How do you get a small protein to hold on to a surface that is partly oily and partly charged? Our target, a GAF domain-containing protein from Lactobacillaceae, offers leucine, isoleucine and aromatic side chains alongside arginine and lysine. A binder has to cover the nonpolar groups while accommodating the charges, which are costly to take out of water.

Here is the target: MTLAENANQRNYQHLVDQLYQTSDFDFVGVALQANQAPHQITWQYVAGNRGEQFRKIILRSGIGIAGLVVRTGKPFWNNALQNATYTDVLYTPIAQAECLTSAAAIPIVTTEFRLVTGVLLAGYRSTQTVSDQTISRLSHYLATF

And here is our starting design, a helical minibinder of 63 residues: SNMSEEELRELAQKFFDKYGQYYEDDPFEFFMFAFEVFRKYGLSEEQIEIVFDFLDEFIEANQ

In silico complex, binder last:
Amino acid sequence: MTLAENANQRNYQHLVDQLYQTSDFDFVGVALQANQAPHQITWQYVAGNRGEQFRKIILRSGIGIAGLVVRTGKPFWNNALQNATYTDVLYTPIAQAECLTSAAAIPIVTTEFRLVTGVLLAGYRSTQTVSDQTISRLSHYLATF
Amino acid sequence: SNMSEEELRELAQKFFDKYGQYYEDDPFEFFMFAFEVFRKYGLSEEQIEIVFDFLDEFIEANQ
Repeated sequence: MTLAENANQRNYQHLVDQLYQTSDFDFVGVALQANQAPHQITWQYVAGNRGEQFRKIILRSGIGIAGLVVRTGKPFWNNALQNATYTDVLYTPIAQAECLTSAAAIPIVTTEFRLVTGVLLAGYRSTQTVSDQTISRLSHYLATF
Repeated sequence: SNMSEEELRELAQKFFDKYGQYYEDDPFEFFMFAFEVFRKYGLSEEQIEIVFDFLDEFIEANQ
């Protein structure tokens, strides 16, 4: 599985770079869940990052934005990621590491097995918002890339 | 804390008995609330993941 894995890894960096370069998103990232136990979720490919703190984020299924998307298989979006009232109930390490105010995230699902293997996230540091339209945009992008 | 898997299952069952009906309304809010509850209870993230595995089992059984 090494050639397909290598092609997918290169594809994901090109995927995040192209989306970042052709959009107004301030940050784009792909988190992947490891195949081996304990199946940790880490941010493997990013564009627009302000530092390297994203590399220290290690998530489990159901924890954090990426962990929730992996566990539920459902898209996520939120426009209040830095609001103190909401941050008491939202554990969002990537948003804190990258200073994101809003973000949308979708599951990366294998076409052959419908298995969630990761997460594509895009977000803003400004007052720009995300919505179900943002989710649809990401889904179409992922499907046609 | 050093809880057994059986004790973690009992926590998940108690949580599901009280809050499980709200899962279909908003699965993200359900798990985010569960995370806060169990974090404050003193569970590690590894233990919380185990609790979440049991919650998924209970959710599936109820569908």

Every structure and every effect on binding that follows is a computational prediction, not a measurement. We compare each mutant with the best design so far, which I'll call the parent sequence.

## Mutant 1: position 30

We begin with F to A at position 30, in the binder's second helix. F30 makes no consistent contact with the target. Binding-wise, the variant is predicted to be severely impaired, and it has no reliable placement on the target. Interface contacts don't explain this, but the ring may support the binder's own fold.

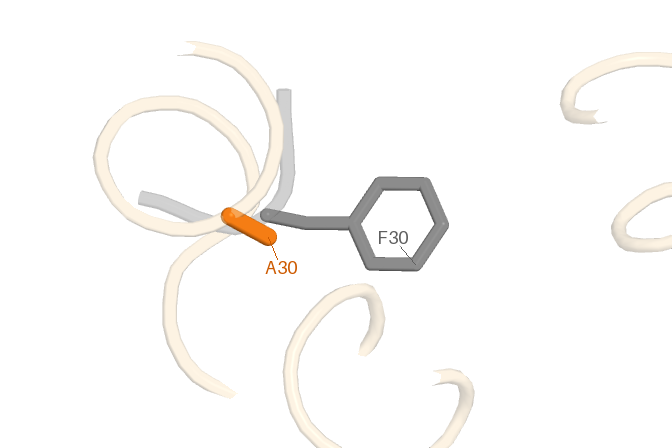
The F to A swap at position 30, with no target residue near enough to draw; close-ups show old side chains in gray, new ones in orange and target residues in blue. In every panel, a dashed line is a polar contact in that particular model; a bond that most other predictions lack is treated as absent in the text.

## Mutant 2: position 31

Next door, we have F to Y at position 31, where the ring rests against the target's L68, R71 and T72. This variant gains predicted affinity and becomes the parent sequence. Y31 touches the same residues, with no new hydrogen bond evident. Perhaps a hydroxyl suits the polar surroundings of R71 and T72, though the contacts can't settle that.

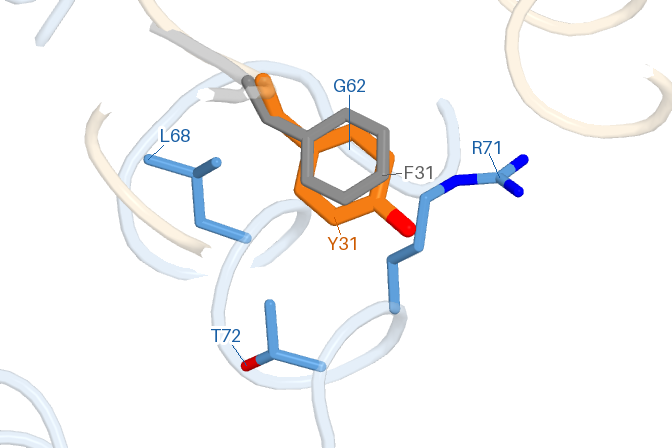
The F to Y swap at position 31, with the target's G62, L68, R71 and T72.

## Mutant 3: positions 46 and 53

Now two swaps in the third helix: E to I at position 46 and D to A at position 53. E46 lies against the target's R60, and D53 forms a salt bridge with its R71. Predicted binding after these swaps is much weaker, with no dependable bound arrangement. Removing acids that face arginines probably costs electrostatic attraction, but we can't divide the blame between them.

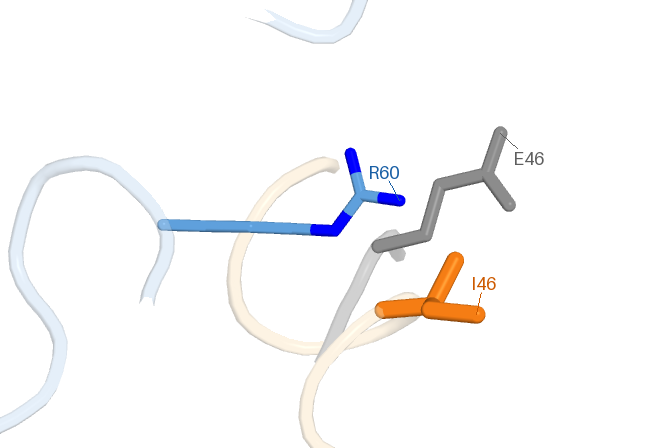
The E to I swap at position 46, with the target's R60.

## Mutant 4: position 35

Back in the second helix, take F to E at position 35. F35 nestles against I63 and Y91 in the target's loops. The variant is predicted to bind the target far worse, and how it would dock is uncertain. The likely trouble is that a charged carboxylate, which prefers water, replaces a ring covering a hydrophobic patch.

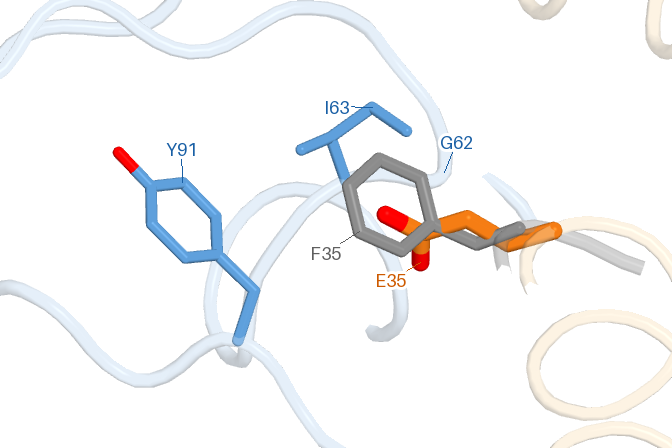
The F to E swap at position 35, with the target's G62, I63 and Y91.

## Mutant 5: position 35

Here is F to Y at position 35, the same ring against the target's I63 and Y91. What this swap does, basically, is reduce predicted binding. Y35 keeps both contacts, so the reason isn't obvious. Taken with the glutamate, it suggests that this spot dislikes polar groups, a hydroxyl less severely than a charge.

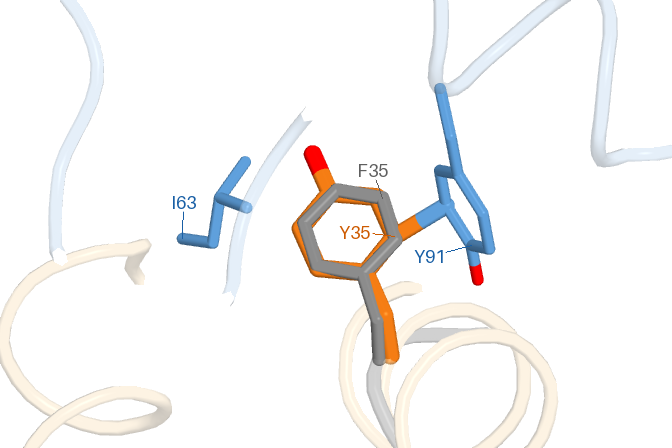
The F to Y swap at position 35, with the target's I63 and Y91.

## Mutant 6: position 52

Consider F to N at position 52, in the third helix. F52 leans on the target's G62 and R71, and has a backbone hydrogen bond with R71. If we apply this swap, binding is expected to go down sharply. N52 still touches R71 and keeps the hydrogen bond, but loses G62. Glycine leaves the target's backbone exposed, and a broad ring probably covers it better than a small amide does.

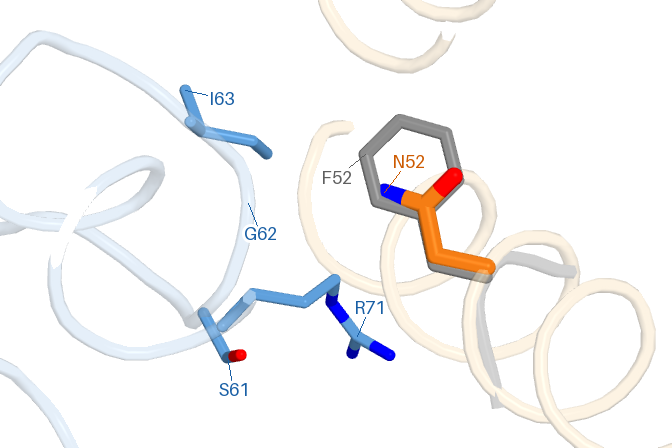
The F to N swap at position 52, with the target's S61, G62, I63 and R71.

## Mutant 7: positions 35 and 49

This mutant pairs F to Y at position 35 with E to I at position 49. F35 meets the target's I63 and Y91, while E49 lies along R60 and forms a salt bridge with it. Binding-wise, the prediction is an impaired variant.

I49 touches R60 and I63 but cannot make the salt bridge, and Y35 holds only I63. The binder's Y31 also loses L68, and its E46 loses R60. Since the tyrosine is unfavorable alone, we can't isolate the isoleucine's effect, except to say that it offers no rescue.

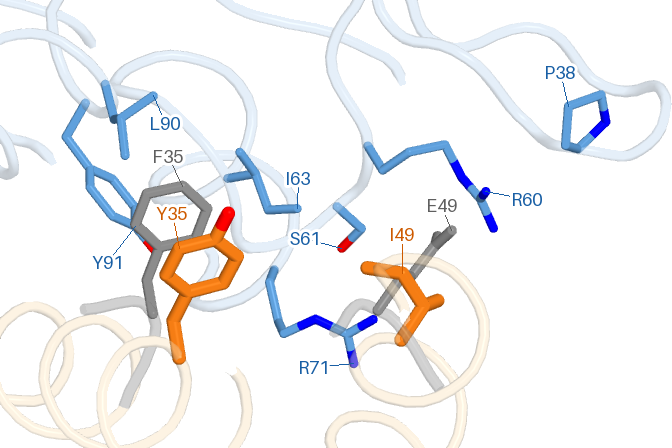
The swaps E to I at position 49 and F to Y at position 35, with target residues including R60, I63 and Y91.

## Mutant 8: position 49

Now E to R at position 49, alone, replacing the acid paired with the target's R60. The variant loses a great deal of predicted affinity, and no trustworthy complex emerges. Presumably we have traded attraction for repulsion by pointing one arginine at another.

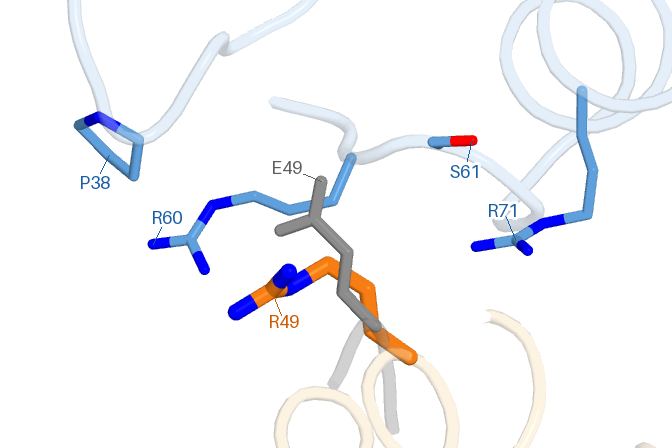
The E to R swap at position 49, with the target's P38, R60, S61 and R71.

## Mutant 9: position 52

Next comes F to G at position 52, the ring that meets the target's G62 and R71. Computed binding after this swap is far weaker, and the binder's placement is unresolved. As with asparagine, losing the ring's broad surface is a likely cause. Glycine may also loosen the helix.

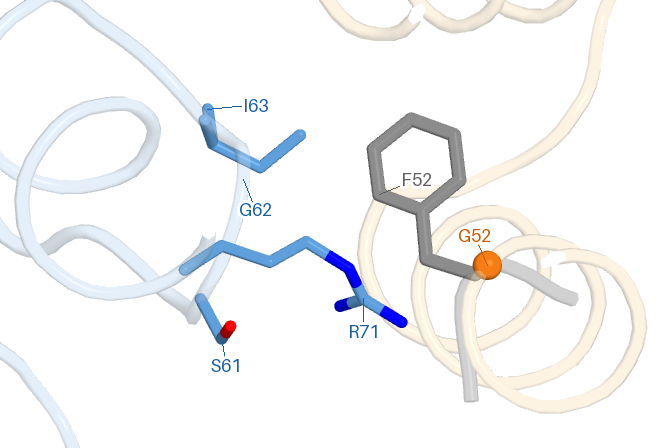
The F to G swap at position 52, with the target's S61, G62, I63 and R71.

## Mutant 10: position 28

Turn to F to I at position 28, early in the second helix. In the parent sequence, F28 spreads across the target's L68, V69, T72, K74, P75 and F76. The variant is predicted to bind the target far better, and we carry it forward.

I28 touches only L68, T72 and K74. The binder's P27 picks up T72, while its Y31 lets go of L68. So a wider reach needn't mean a better fit. My inference is that the compact, branched side chain lets this end of the helix settle more comfortably.

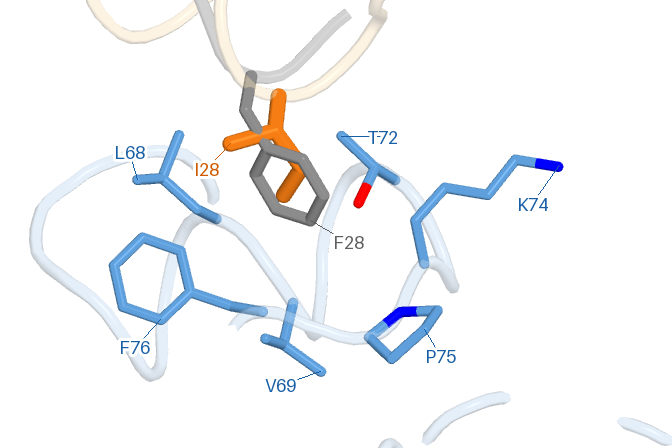
The F to I swap at position 28, with the target's L68, V69, T72, K74, P75 and F76.

## Mutant 11: position 52

What about F to E at position 52, where the ring sits against the target's G62 and R71? What this does, in the prediction, is greatly reduce binding. E52 stays against R71, keeps the backbone hydrogen bond and even adds a salt bridge, but G62 is lost. Apparently a charge pair can't replace the ring, particularly when the binder's D53 and D56 already serve that arginine.

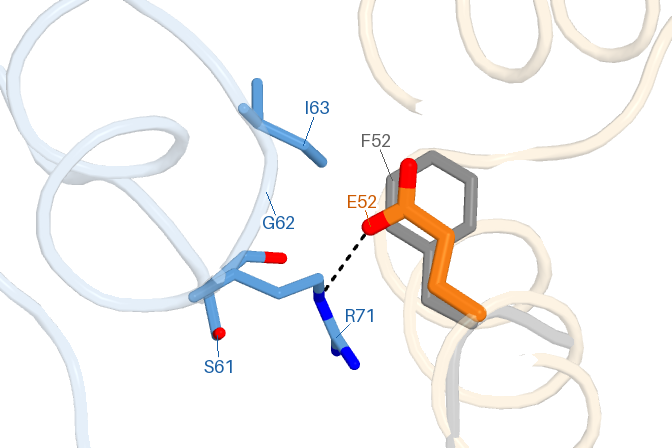
The F to E swap at position 52, with the target's S61, G62, I63 and R71.

## Mutant 12: position 16

Over in the first helix, we have F to Y at position 16, which has no regular partner on the target. If this swap is applied, predicted binding stays about flat, so the parent sequence stands. Y16 also stays clear of the target, and the binder seems to tolerate the hydroxyl.

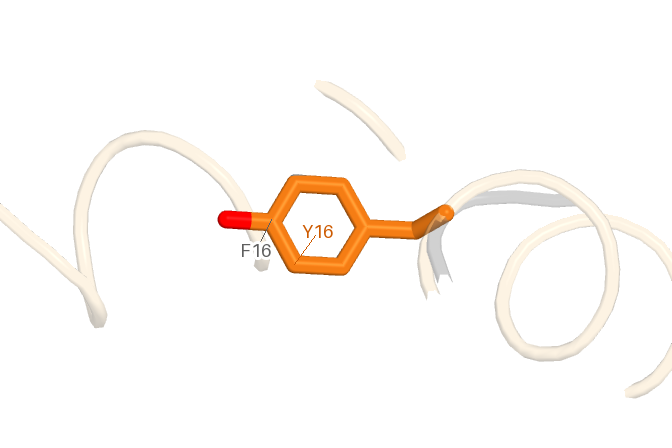
The F to Y swap at position 16, with no target residue near enough to draw.

## Mutant 13: positions 46 and 52

Here we combine E to I at position 46 with F to L at position 52. E46 adjoins the target's R60, and F52 its G62 and R71. Binding-wise, this variant is modelled as heavily impaired.

Both new residues keep those contacts, including the backbone hydrogen bond, but the binder's P27 loses T72 and its I28 loses K74. Leucine may be a poor substitute for a flat ring, the missing acid may matter, or both. Neither swap is tested alone.

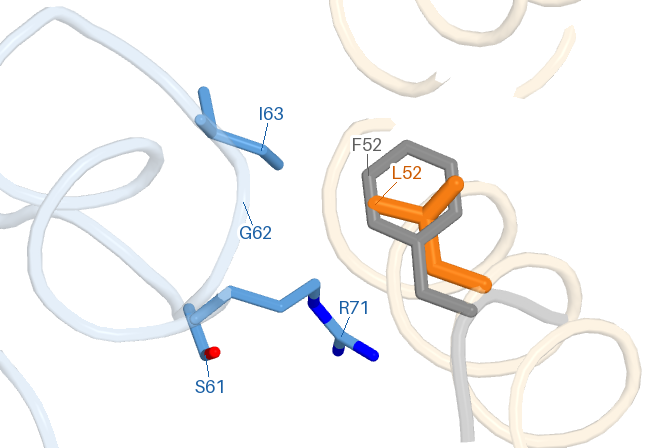
The F to L swap at position 52, with the target's S61, G62, I63 and R71.

## Mutant 14: positions 33 and 36

In the second helix, take F to K at position 33 and E to P at position 36. F33 has no lasting target contact, and E36 only grazes the target's D88 and V89. The variant gains affinity in the prediction, and both swaps enter the parent sequence.

P36 now sits against V89, K33 brushes it, and the binder's I28 reaches F76. Removing an acid near D88 may ease repulsion, and proline offers valine a nonpolar surface, although it often strains a helix. Neither swap can claim the credit alone.

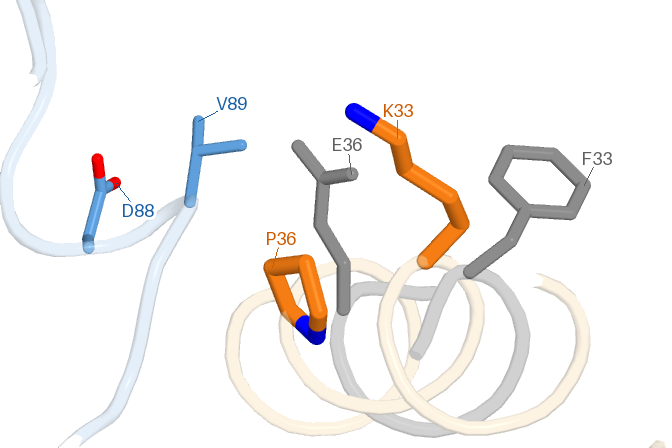
The swaps E to P at position 36 and F to K at position 33, with the target's D88 and V89.

## Mutant 15: position 49

We return to E to R at position 49, on the updated parent sequence, where E49 still pairs with the target's R60. Predicted binding after the swap is much weaker. This time we can see R49 against R60, positive beside positive, which supports repulsion as the explanation. The binder's E46 switches to a salt bridge with R60, evidently without making up the loss.

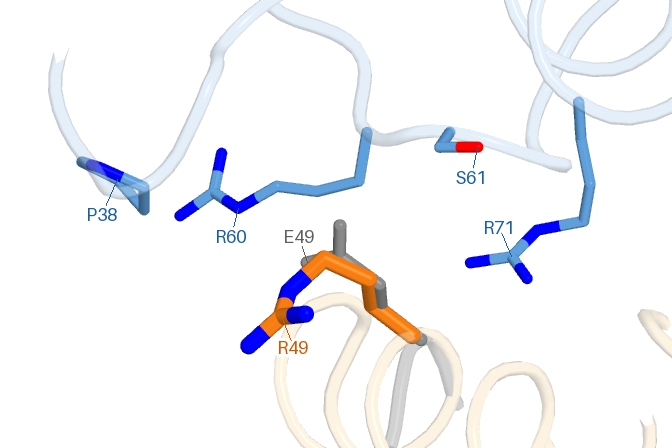
The E to R swap at position 49, with the target's P38, R60, S61 and R71.

## Mutant 16: position 32

Now M to Q at position 32, in the second helix, where methionine touches the target's L68 and L90. The variant is expected to bind the target about as well, and the parent sequence is unchanged. Q32 reaches both leucines, so length and flexibility may matter more here than a nonpolar tip.

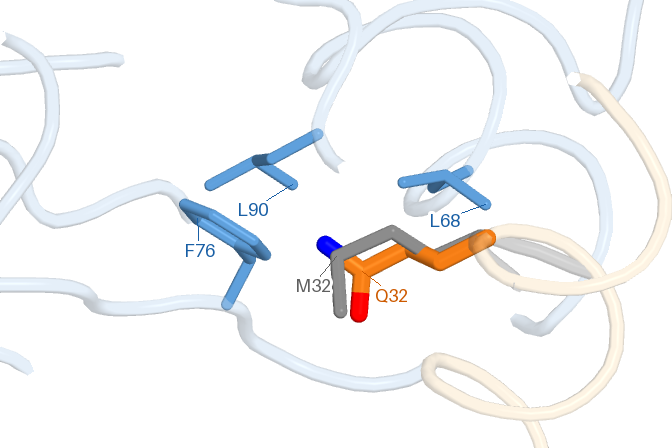
The M to Q swap at position 32, with the target's L68, F76 and L90.

## What this target wants

The best design overall is mutant 14, which carries I28, Y31, K33 and P36. Its modelled interface is confident, and its predicted binding is far better than the starting design's.

Here is its sequence: SNMSEEELRELAQKFFDKYGQYYEDDPIEFYMKAFPVFRKYGLSEEQIEIVFDFLDEFIEANQ

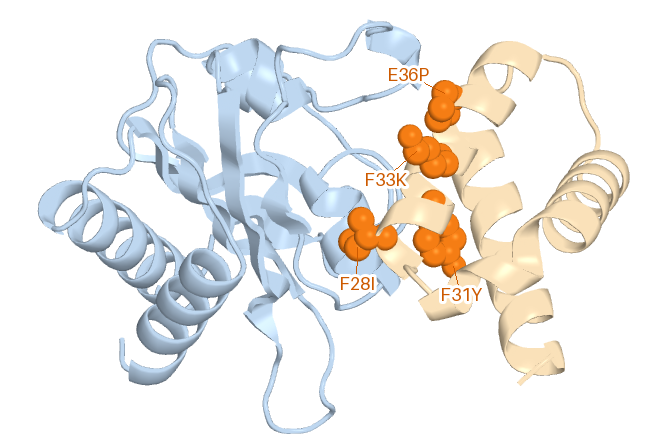
The final complex, with the target in pale blue, the binder in pale orange and side chains that differ from the start as orange spheres.

Along the binder's second helix, the predictions favor a compact hydrophobic residue at 28, facing the target's L68, T72, K74 and F76. They prefer tyrosine at 31, beside R71 and T72, but phenylalanine at 35, against I63 and Y91. Position 32 accepts methionine or glutamine, and K33 with P36 is favored as a pair near V89.

Along the third helix, they favor phenylalanine at 52, over the target's G62 and R71, with acids around it: E46 and E49 toward R60, and D53 and D56 toward R71. Among those acids, the evidence is clearest for E49.

The predictions argue against a positive charge at 49, polar groups at 35 and small or polar replacements at 52. They also warn against trimming F30 to alanine, even though it makes no consistent contact with the target.